# Mutations in a nanobody designed against a Thiomicrospira STAS domain-containing protein

Target, a STAS domain-containing protein from Thiomicrospira: MSSQVTLPENLTIHHINDHFAELKQSILSENENLVFDAGQIDSIDTSGLQMLLALVENLKSREVSFNWQNVNSTLKDNALNIGLVSQLQLQ

Starting nanobody (numbered sequentially, not by an antibody scheme): QVQLQESGGGLVQAGGSLRLSCAASGSSAGVFVRGWYRQAPGKQREFVAISKPMADNLAGSVKGRFTISRDNAKNTVYLQMNSLEPEDTAVYYCNVYSQVGFYWGQGTQVTVSA

Computed backbone of the complex, before any changes:
Amino acid sequence: MSSQVTLPENLTIHHINDHFAELKQSILSENENLVFDAGQIDSIDTSGLQMLLALVENLKSREVSFNWQNVNSTLKDNALNIGLVSQLQLQ
Amino acid sequence: QVQLQESGGGLVQAGGSLRLSCAASGSSAGVFVRGWYRQAPGKQREFVAISKPMADNLAGSVKGRFTISRDNAKNTVYLQMNSLEPEDTAVYYCNVYSQVGFYWGQGTQVTVSA
């Protein structure tokens, strides 16, 4: 069984605490496969990228597979700028 | 609940070195990602470094001068700051993302005099 987690529009330092609480709960209930939908991301800063890395590292530590869909240039360009493309599996 | 305590800040002359520490305490299911950020007077908080299980990442402006490292047995991450410049003057914050939540430390002041 796979689930989709839709990432919010603003993954920035001003919103990240509430987003992490909600997203963490969503991914902790998944045991098999998860798909991140990045299509709504309009802004992301380094704290948002650090949060995504934390979510991905949680899934990896539990051996839960994940994939991305609707990756846009906002997410990919910002991940490239700080060297996280491989770690987030955005290649 | 996780508590973060930064230490090691202070006053140093340009060209000097400081080593910051960020010790995590409290109950946690594990620490996934830790970071260092800094905030200079009148500026927004900016990225300095992220410590990850497989690789570390540093901001371009501090690359070659700062090094991030960790001691997982002590739940501590370090920021070694060499060749300090007055532009490095800021409050330095660590943060952590963990299974129990996202937390900032209280900050430690670094002041670099000319």
């Amino acid at each position: 069984m796979s689930s989709q987690v839709t990432l919010p529009e603003n993954l920035t330092i001003h919103h990240i605490n509430d987003h992490f609480a909600e997203l963490k709960q969503s991914i902790l209930s998944e045991n098999e496969n998860l798909v991140f939908d990045a299509g709504q991301i309009d802004s992301i800063d380094t704290s948002g990228l650090q949060m995504l890395l934390a979510l991905v590292e949680n899934l990896k530590s539990r051996e839960v597979s994940f994939n991305w869909q609707n990756v846009n240039s906002t997410l990919k360009d910002n991940a490239l700028n700080i060297g996280l493309v491989s770690q987030l599996q955005l290649q | 609940q996780v508590q973060l305590q930064e230490s090691g800040g202070g006053l140093v002359q340009a060209g000097g070195s400081l080593r910051l520490s960020c010790a995590a305490s409290g109950s946690s299911a594990g620490v996934f990602v830790r970071g260092w950020y800094r905030q200079a007077p009148g500026k927004q908080r900016e990225f300095v470094a992220i410590s990850k299980p497989m690789a570390d990442n540093l901001a371009g402006s501090v690359k070659g001068r700062f090094t991030i490292s960790r001691d997982n047995a002590k739940n501590t991450v370090y920021l070694q700051m060499n060749s300090l410049e007055p532009e490095d003057t800021a409050v330095y914050y660590c943060n952590v993302y963990s299974q129990v939540g996202f937390y900032w430390g209280q900050g430690t002041q670094v002041t670099v005099s000319a």

All structures and binding outcomes below were predicted by computation, and none came from an assay.

## 1. R34T

The R34T candidate was predicted to perform better than the starting design and became the parent sequence. The starting design could not be placed reliably on the target, whereas the candidate could, with T34 in CDR1 just grazing target Q50. Removing a long, charged side chain probably mattered more than this faint contact.

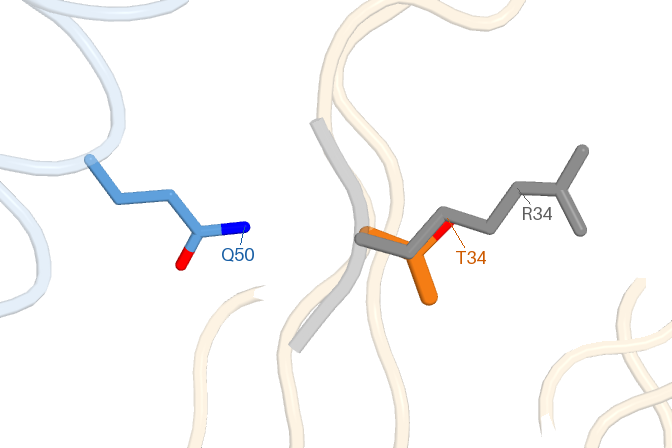
R34T near target Q50, with the old side chain in gray, the new one in orange and target residues in blue. In every panel, a dashed line is a polar contact in that particular model; the discussion ignores those that don't recur across predictions.

## 2. V33F and Q99E

Relative to the parent sequence, the computed outcome for V33F with Q99E was a loss, and both were discarded. V33 in CDR1 had rested against target Q50, L53 and A54, while Q99 in CDR3 had skimmed target K24. The candidate had no dependable binding mode. Phenylalanine may have been too bulky, although the mutations were not separated.

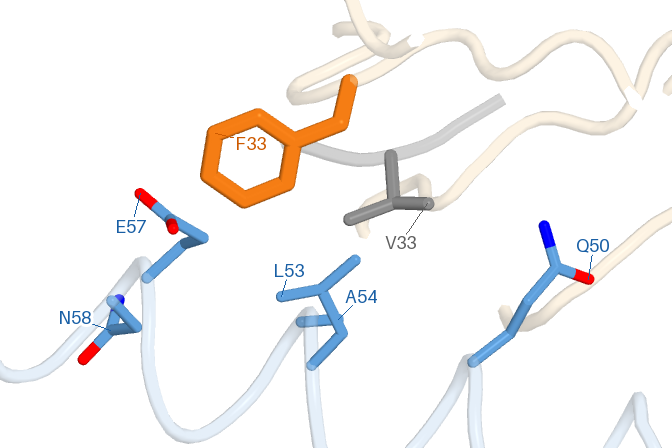
V33F with target Q50, L53, A54, E57 and N58.

## 3. F32V and I50L

With F32V and I50L, the binder was expected to grip the target more loosely than the parent sequence, which was retained. F32 in CDR1 had lain against target E57 and N58, and I50 in CDR2 against target Q50. The candidate's placement was uncertain. Either the shorter reach of valine or the different branching of leucine could have spoiled the fit.

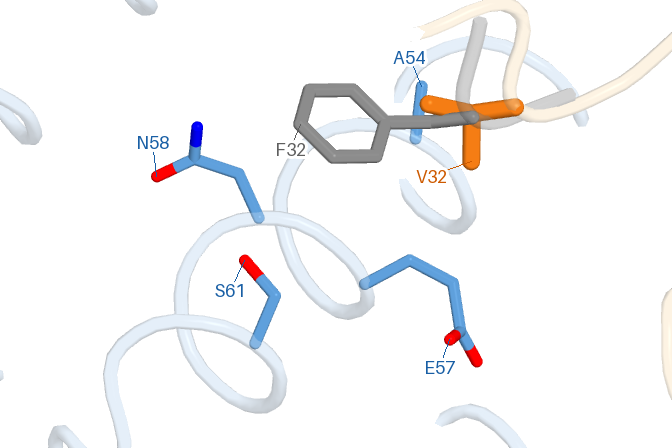
F32V with target A54, E57, N58 and S61.

## 4. G35H

G35H was predicted to give a far poorer binder than the parent sequence and was dropped. G35 in CDR1 had lightly contacted target Q50, and histidine left no credible complex. Glycine has no side chain, so there was probably no room for a ring.

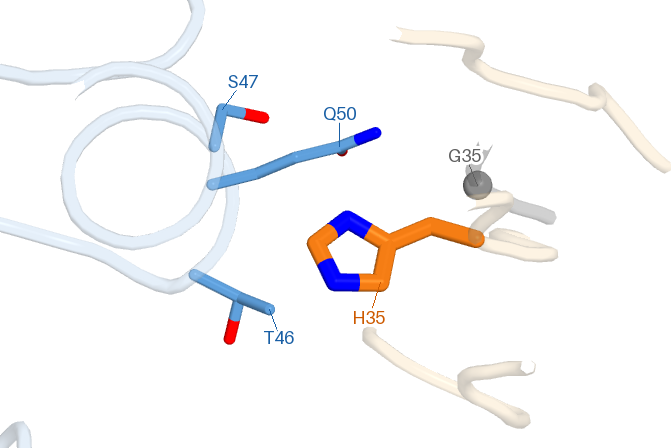
G35H with target T46, S47 and Q50.

## 5. N95S and Y97L

Modelling indicated that N95S with Y97L, both in CDR3, weakened the interface, so the parent sequence stood. N95 had hydrogen-bonded to target Q50. Y97 had contacted target F20, Q50, M51 and A54 and hydrogen-bonded to the backbone of target S47. The smaller replacements gave no reliable complex, perhaps because they could not reach these partners.

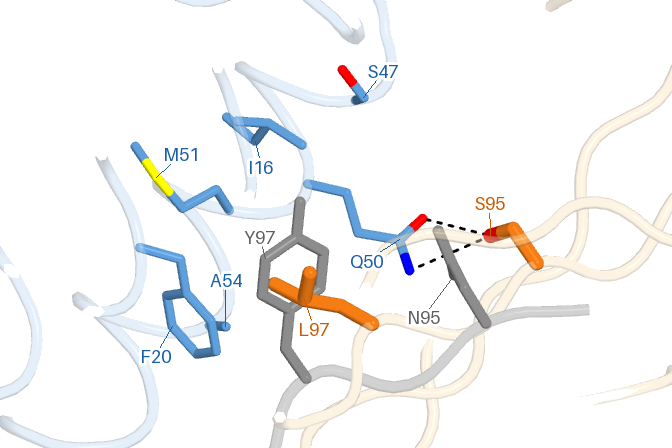
Y97L and N95S with target I16, F20, S47, Q50, M51 and A54.

## 6. K52S

The K52S candidate was predicted to outperform the parent sequence and replaced it. K52 in CDR2 had lain along target L53, E57 and Q87, forming a salt bridge with E57 and a hydrogen bond with Q87. Serine kept only target E57, now through a hydrogen bond, and binder M54 gained contact with the same glutamate. A small, flexible residue may have let the loop settle well enough to outweigh the lost salt bridge.

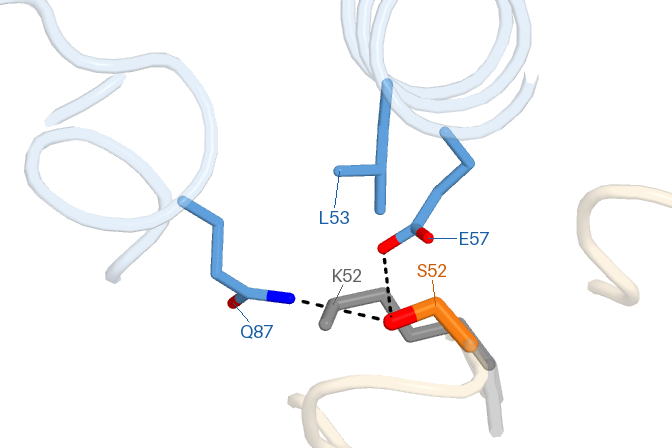
K52S with target L53, E57 and Q87.

## 7. Y97I

For Y97I, the computed outcome was a large loss against the parent sequence, and tyrosine stayed. Its ring had spanned target I16, F20, Q50, M51 and A54 while it hydrogen-bonded to the backbone of target S47. With isoleucine, the binder could not be positioned with confidence, suggesting that a branched aliphatic group could not replace a flat ring on this largely hydrophobic patch.

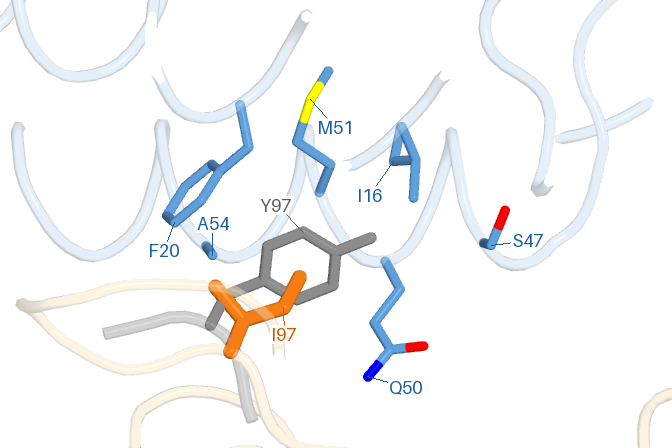
Y97I with target I16, F20, S47, Q50, M51 and A54.

## 8. S98T and G101R

Once S98T and G101R were made in CDR3, the modelled grip was looser than that of the parent sequence, and neither was kept. Both positions had brushed target F20 and K24, and afterwards brushed only F20. Binder Y37 gained contact with target Q50, but binder N57 lost its contact with target L84 and its hydrogen bond to the backbone of target G83. Repulsion between the new arginine and target K24 may have shifted the binder.

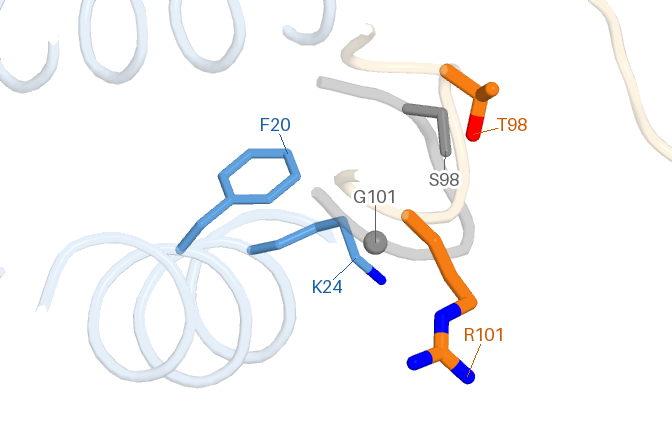
G101R and S98T with target F20 and K24.

## 9. M54R

M54R gave a likely better binder than the parent sequence and was carried forward. M54 in CDR2 had contacted target E57, K60 and Q87. Arginine gave up Q87 but stayed against the other two and formed a salt bridge with E57. That attraction apparently outweighed the nearby positive charge of target K60.

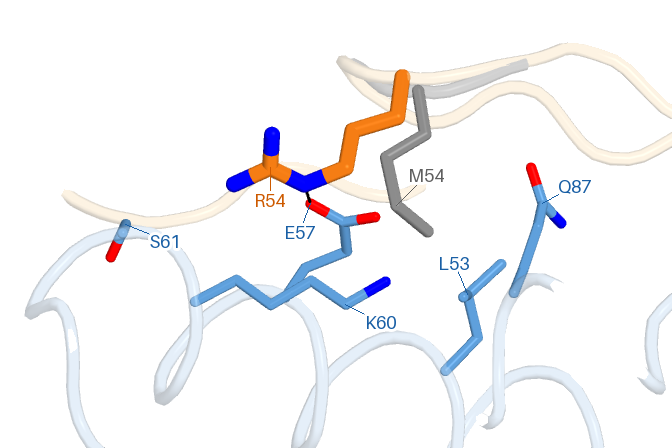
M54R with target L53, E57, K60, S61 and Q87.

## 10. R54E and Y97L

According to the model, R54E with Y97L greatly weakened the interface, and the parent sequence was kept. Binder E54 formed a salt bridge with target K60 but now faced a like charge at target E57. L97 retained only target F20 and A54 from the tyrosine's contacts, while binder F102 picked up target S47 and Q50. This candidate alone could not apportion the loss.

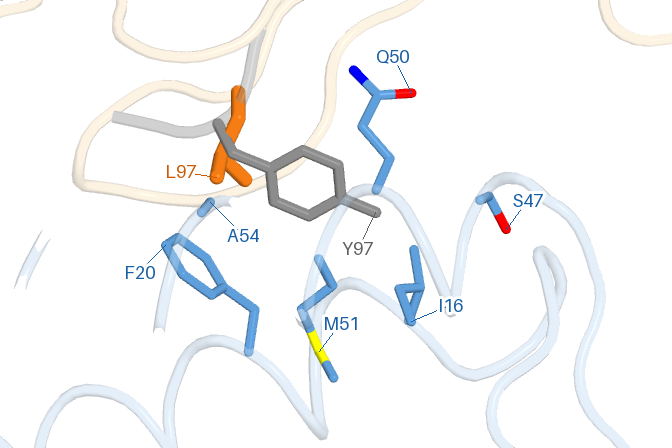
Y97L with target I16, F20, S47, Q50, M51 and A54.

## 11. Y97L

Y97L alone was predicted to perform far worse than the parent sequence and was rejected. Leucine reached target F20, M51 and A54 but lost I16, Q50 and the hydrogen bond to S47. Binder F102 shifted from target F20 to S47 and Q50, and binder N57 lost its hydrogen bond to the backbone of target I82. Y97L could therefore account for the previous result, leaving the effect of R54E unresolved.

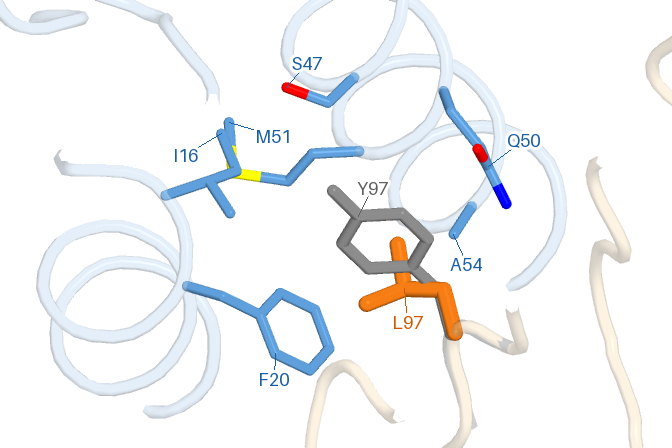
Y97L on its own, with target I16, F20, S47, Q50, M51 and A54.

## 12. Y97F and F102I

The computed outcome for Y97F with F102I was a gain, and this candidate became the parent sequence. F97 could not hydrogen-bond to target S47 but preserved all the other contacts of tyrosine, so the ring appeared to matter more than the hydroxyl. I102 in CDR3 kept target I16 and F20 and added N17. Elsewhere, binder F32 reached target F20, and binder N57 lost a hydrogen bond to target Q87. Neither mutation could be credited alone.

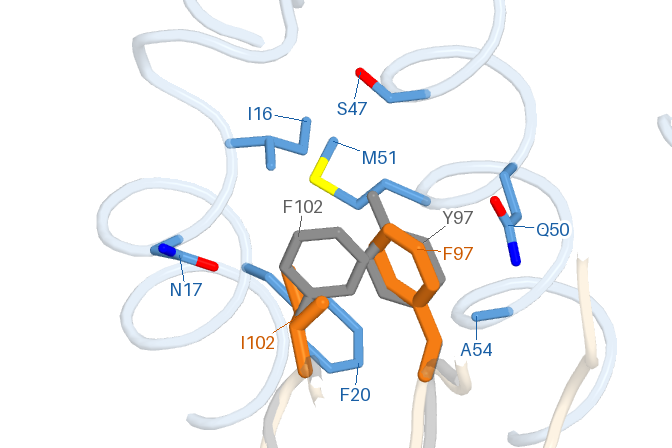
Y97F and F102I with target I16, N17, F20, S47, Q50, M51 and A54.

## 13. V33N and N57T

With V33N and N57T, the binder was expected to hold the target more tightly than the parent sequence, and both were adopted. N33 gave up valine's contacts with target L53 and A54 but hydrogen-bonded to target E57 and to the side chain and backbone of target Q50. In CDR2, T57 kept a hydrogen bond to the backbone of target I82, lost the one to G83 and met L84. A compact amide plausibly suited the polar partners of position 33, though its share of the gain was not isolated.

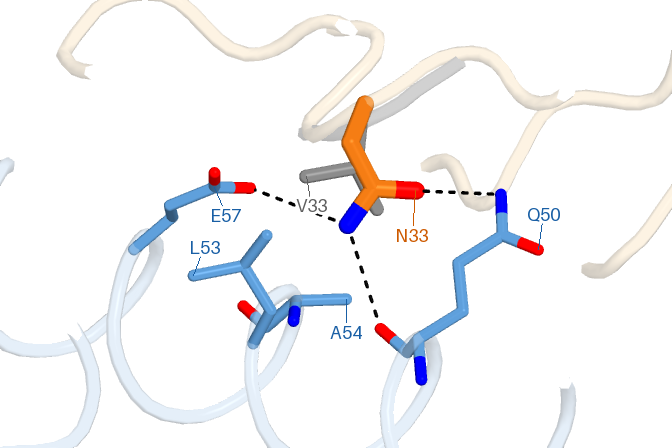
V33N with target Q50, L53, A54 and E57.

## 14. F32L and Q99L

F32L with Q99L yielded a likely better binder than the parent sequence and took its place. L32 kept target A54 and N58 and exchanged F20 for E57. L99 preserved a backbone hydrogen bond to target K24 and added a hydrophobic contact with target L28. Binder S52 lost its hydrogen bond to target E57, while binder R54 no longer sat so near the charge of target K60.

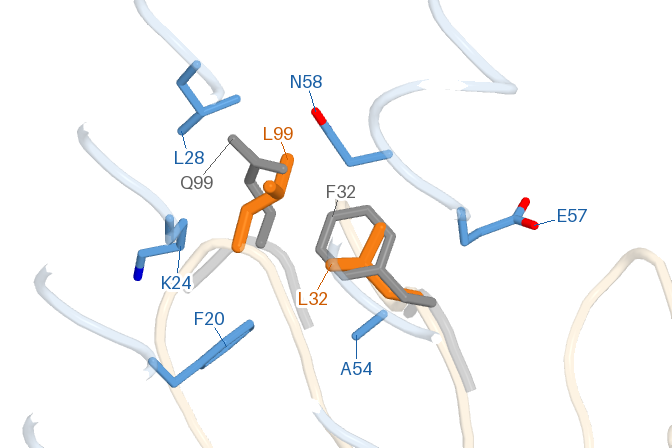
F32L and Q99L with target F20, K24, L28, A54, E57 and N58.

## 15. L32F

The model indicated that L32F weakened the interface relative to the parent sequence, so leucine remained. Phenylalanine kept target A54 and N58 but again contacted F20 instead of E57. This reversion showed a predicted preference for leucine independent of any change at position 99, perhaps because it fitted better along the target helix.

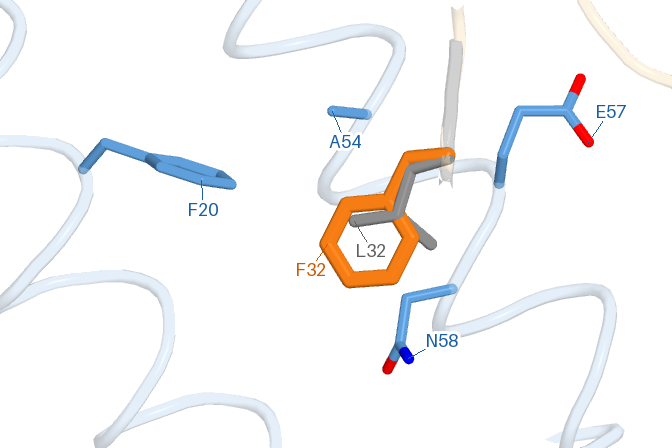
L32F with target F20, A54, E57 and N58.

## 16. S52P

The S52P candidate was predicted to perform far worse than the parent sequence and was set aside. S52 had only grazed target L53 and Q87, whereas proline lay against target L84. Binder R54 lost its salt bridge with target E57 and its contact with K60, and binder A55 left target Q87. New contacts between binder Y37 and target S47, including a hydrogen bond, did not compensate. Proline's rigid backbone probably repositioned CDR2.

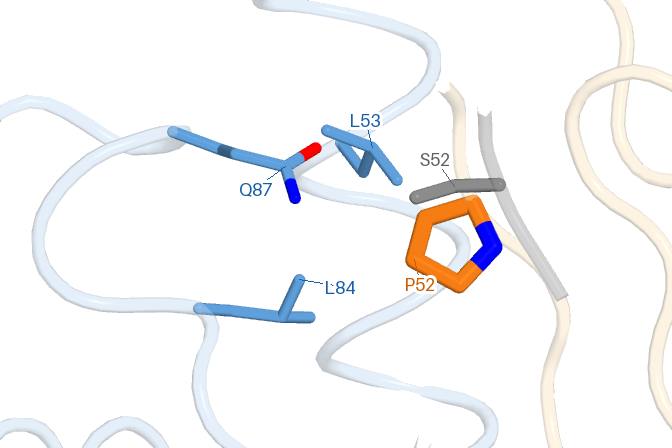
S52P with target L53, L84 and Q87, showing the old binder laid onto the new pose.

## 17. N33Y

The computed outcome for N33Y was a large loss, and the parent sequence was unchanged. N33 had nestled against target Q50, hydrogen-bonding to its side chain and backbone. Tyrosine left no trustworthy binding mode, as had the candidate containing V33F, which suggested that the site was too cramped for an aromatic ring.

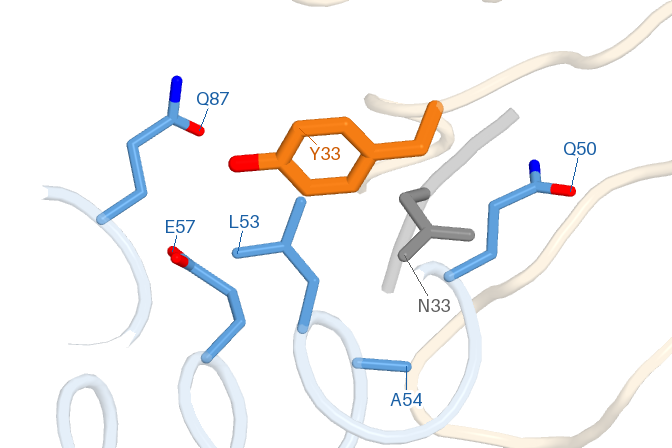
N33Y with target Q50, L53, A54, E57 and Q87.

## 18. P53L and T57Y

After P53L and T57Y in CDR2, the predicted grip was looser than that of the parent sequence, and neither was retained. Binder P53 had sat against target E57, which leucine scarcely reached. Y57 kept target L84 and added L53, but contacted Q87 without threonine's hydrogen bond. Binder S52 regained its hydrogen bond to target E57, yet binder R54 lost its salt bridge and neared the charge of target K60. Binder L32 and A55 also lost target N58 and Q87, respectively. Either mutation could have displaced the loop.

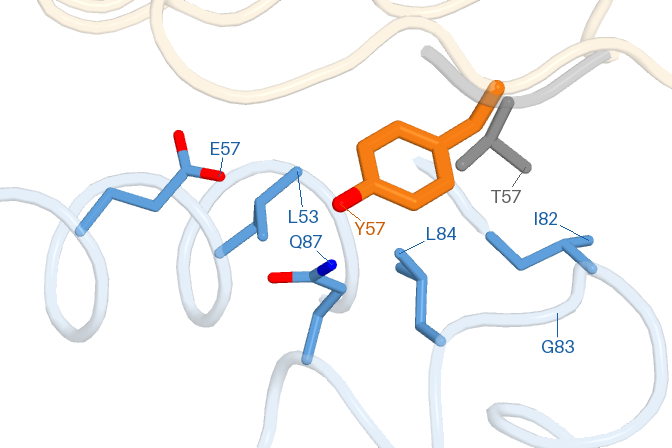
T57Y with target L53, E57, I82, G83, L84 and Q87.

## Final design and target preferences

The best design was candidate 14, which carried F32L, V33N, R34T, K52S, M54R, N57T, Y97F, Q99L and F102I. It had a confidently modelled interface and was predicted to bind far better than the starting design.

Final sequence: QVQLQESGGGLVQAGGSLRLSCAASGSSAGVLNTGWYRQAPGKQREFVAISSPRADTLAGSVKGRFTISRDNAKNTVYLQMNSLEPEDTAVYYCNVFSLVGIYWGQGTQVTVSA

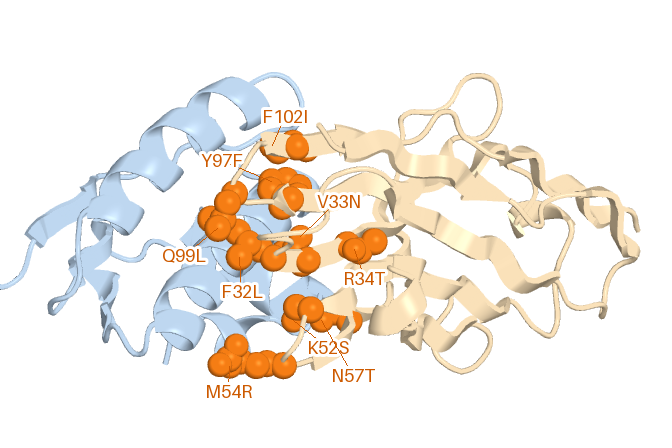
The final complex, with the target in pale blue, the binder in pale orange and side chains that differ from the start as orange spheres.

The predictions favored an aromatic ring at binder position 97, covering target I16, F20, Q50, M51 and A54. Around it, the best design placed aliphatic residues: L32 against target A54, E57 and N58, L99 against target L28, and I102 against target I16, N17 and F20. Framework residues extended the surface, with F47 meeting target T46 and I82, and W104 meeting target I13.

Target Q50 was the polar center, hydrogen-bonded by binder N33, Y37 and N95 and flanked by binder I50. The favored neighbors were small, with threonine at 34 and glycine at 35. In CDR2, the predictions favored serine at 52 and arginine at 54, the latter paired with target E57, while P53 lay against that glutamate and T57 engaged target L84 and Q87.

The predictions most clearly disfavored leucine or isoleucine at binder position 97, tyrosine at 33, histidine at 35 and proline at 52. Larger residues at 53 and 57, or at 98 and 101, were also disfavored, but were tested only in pairs.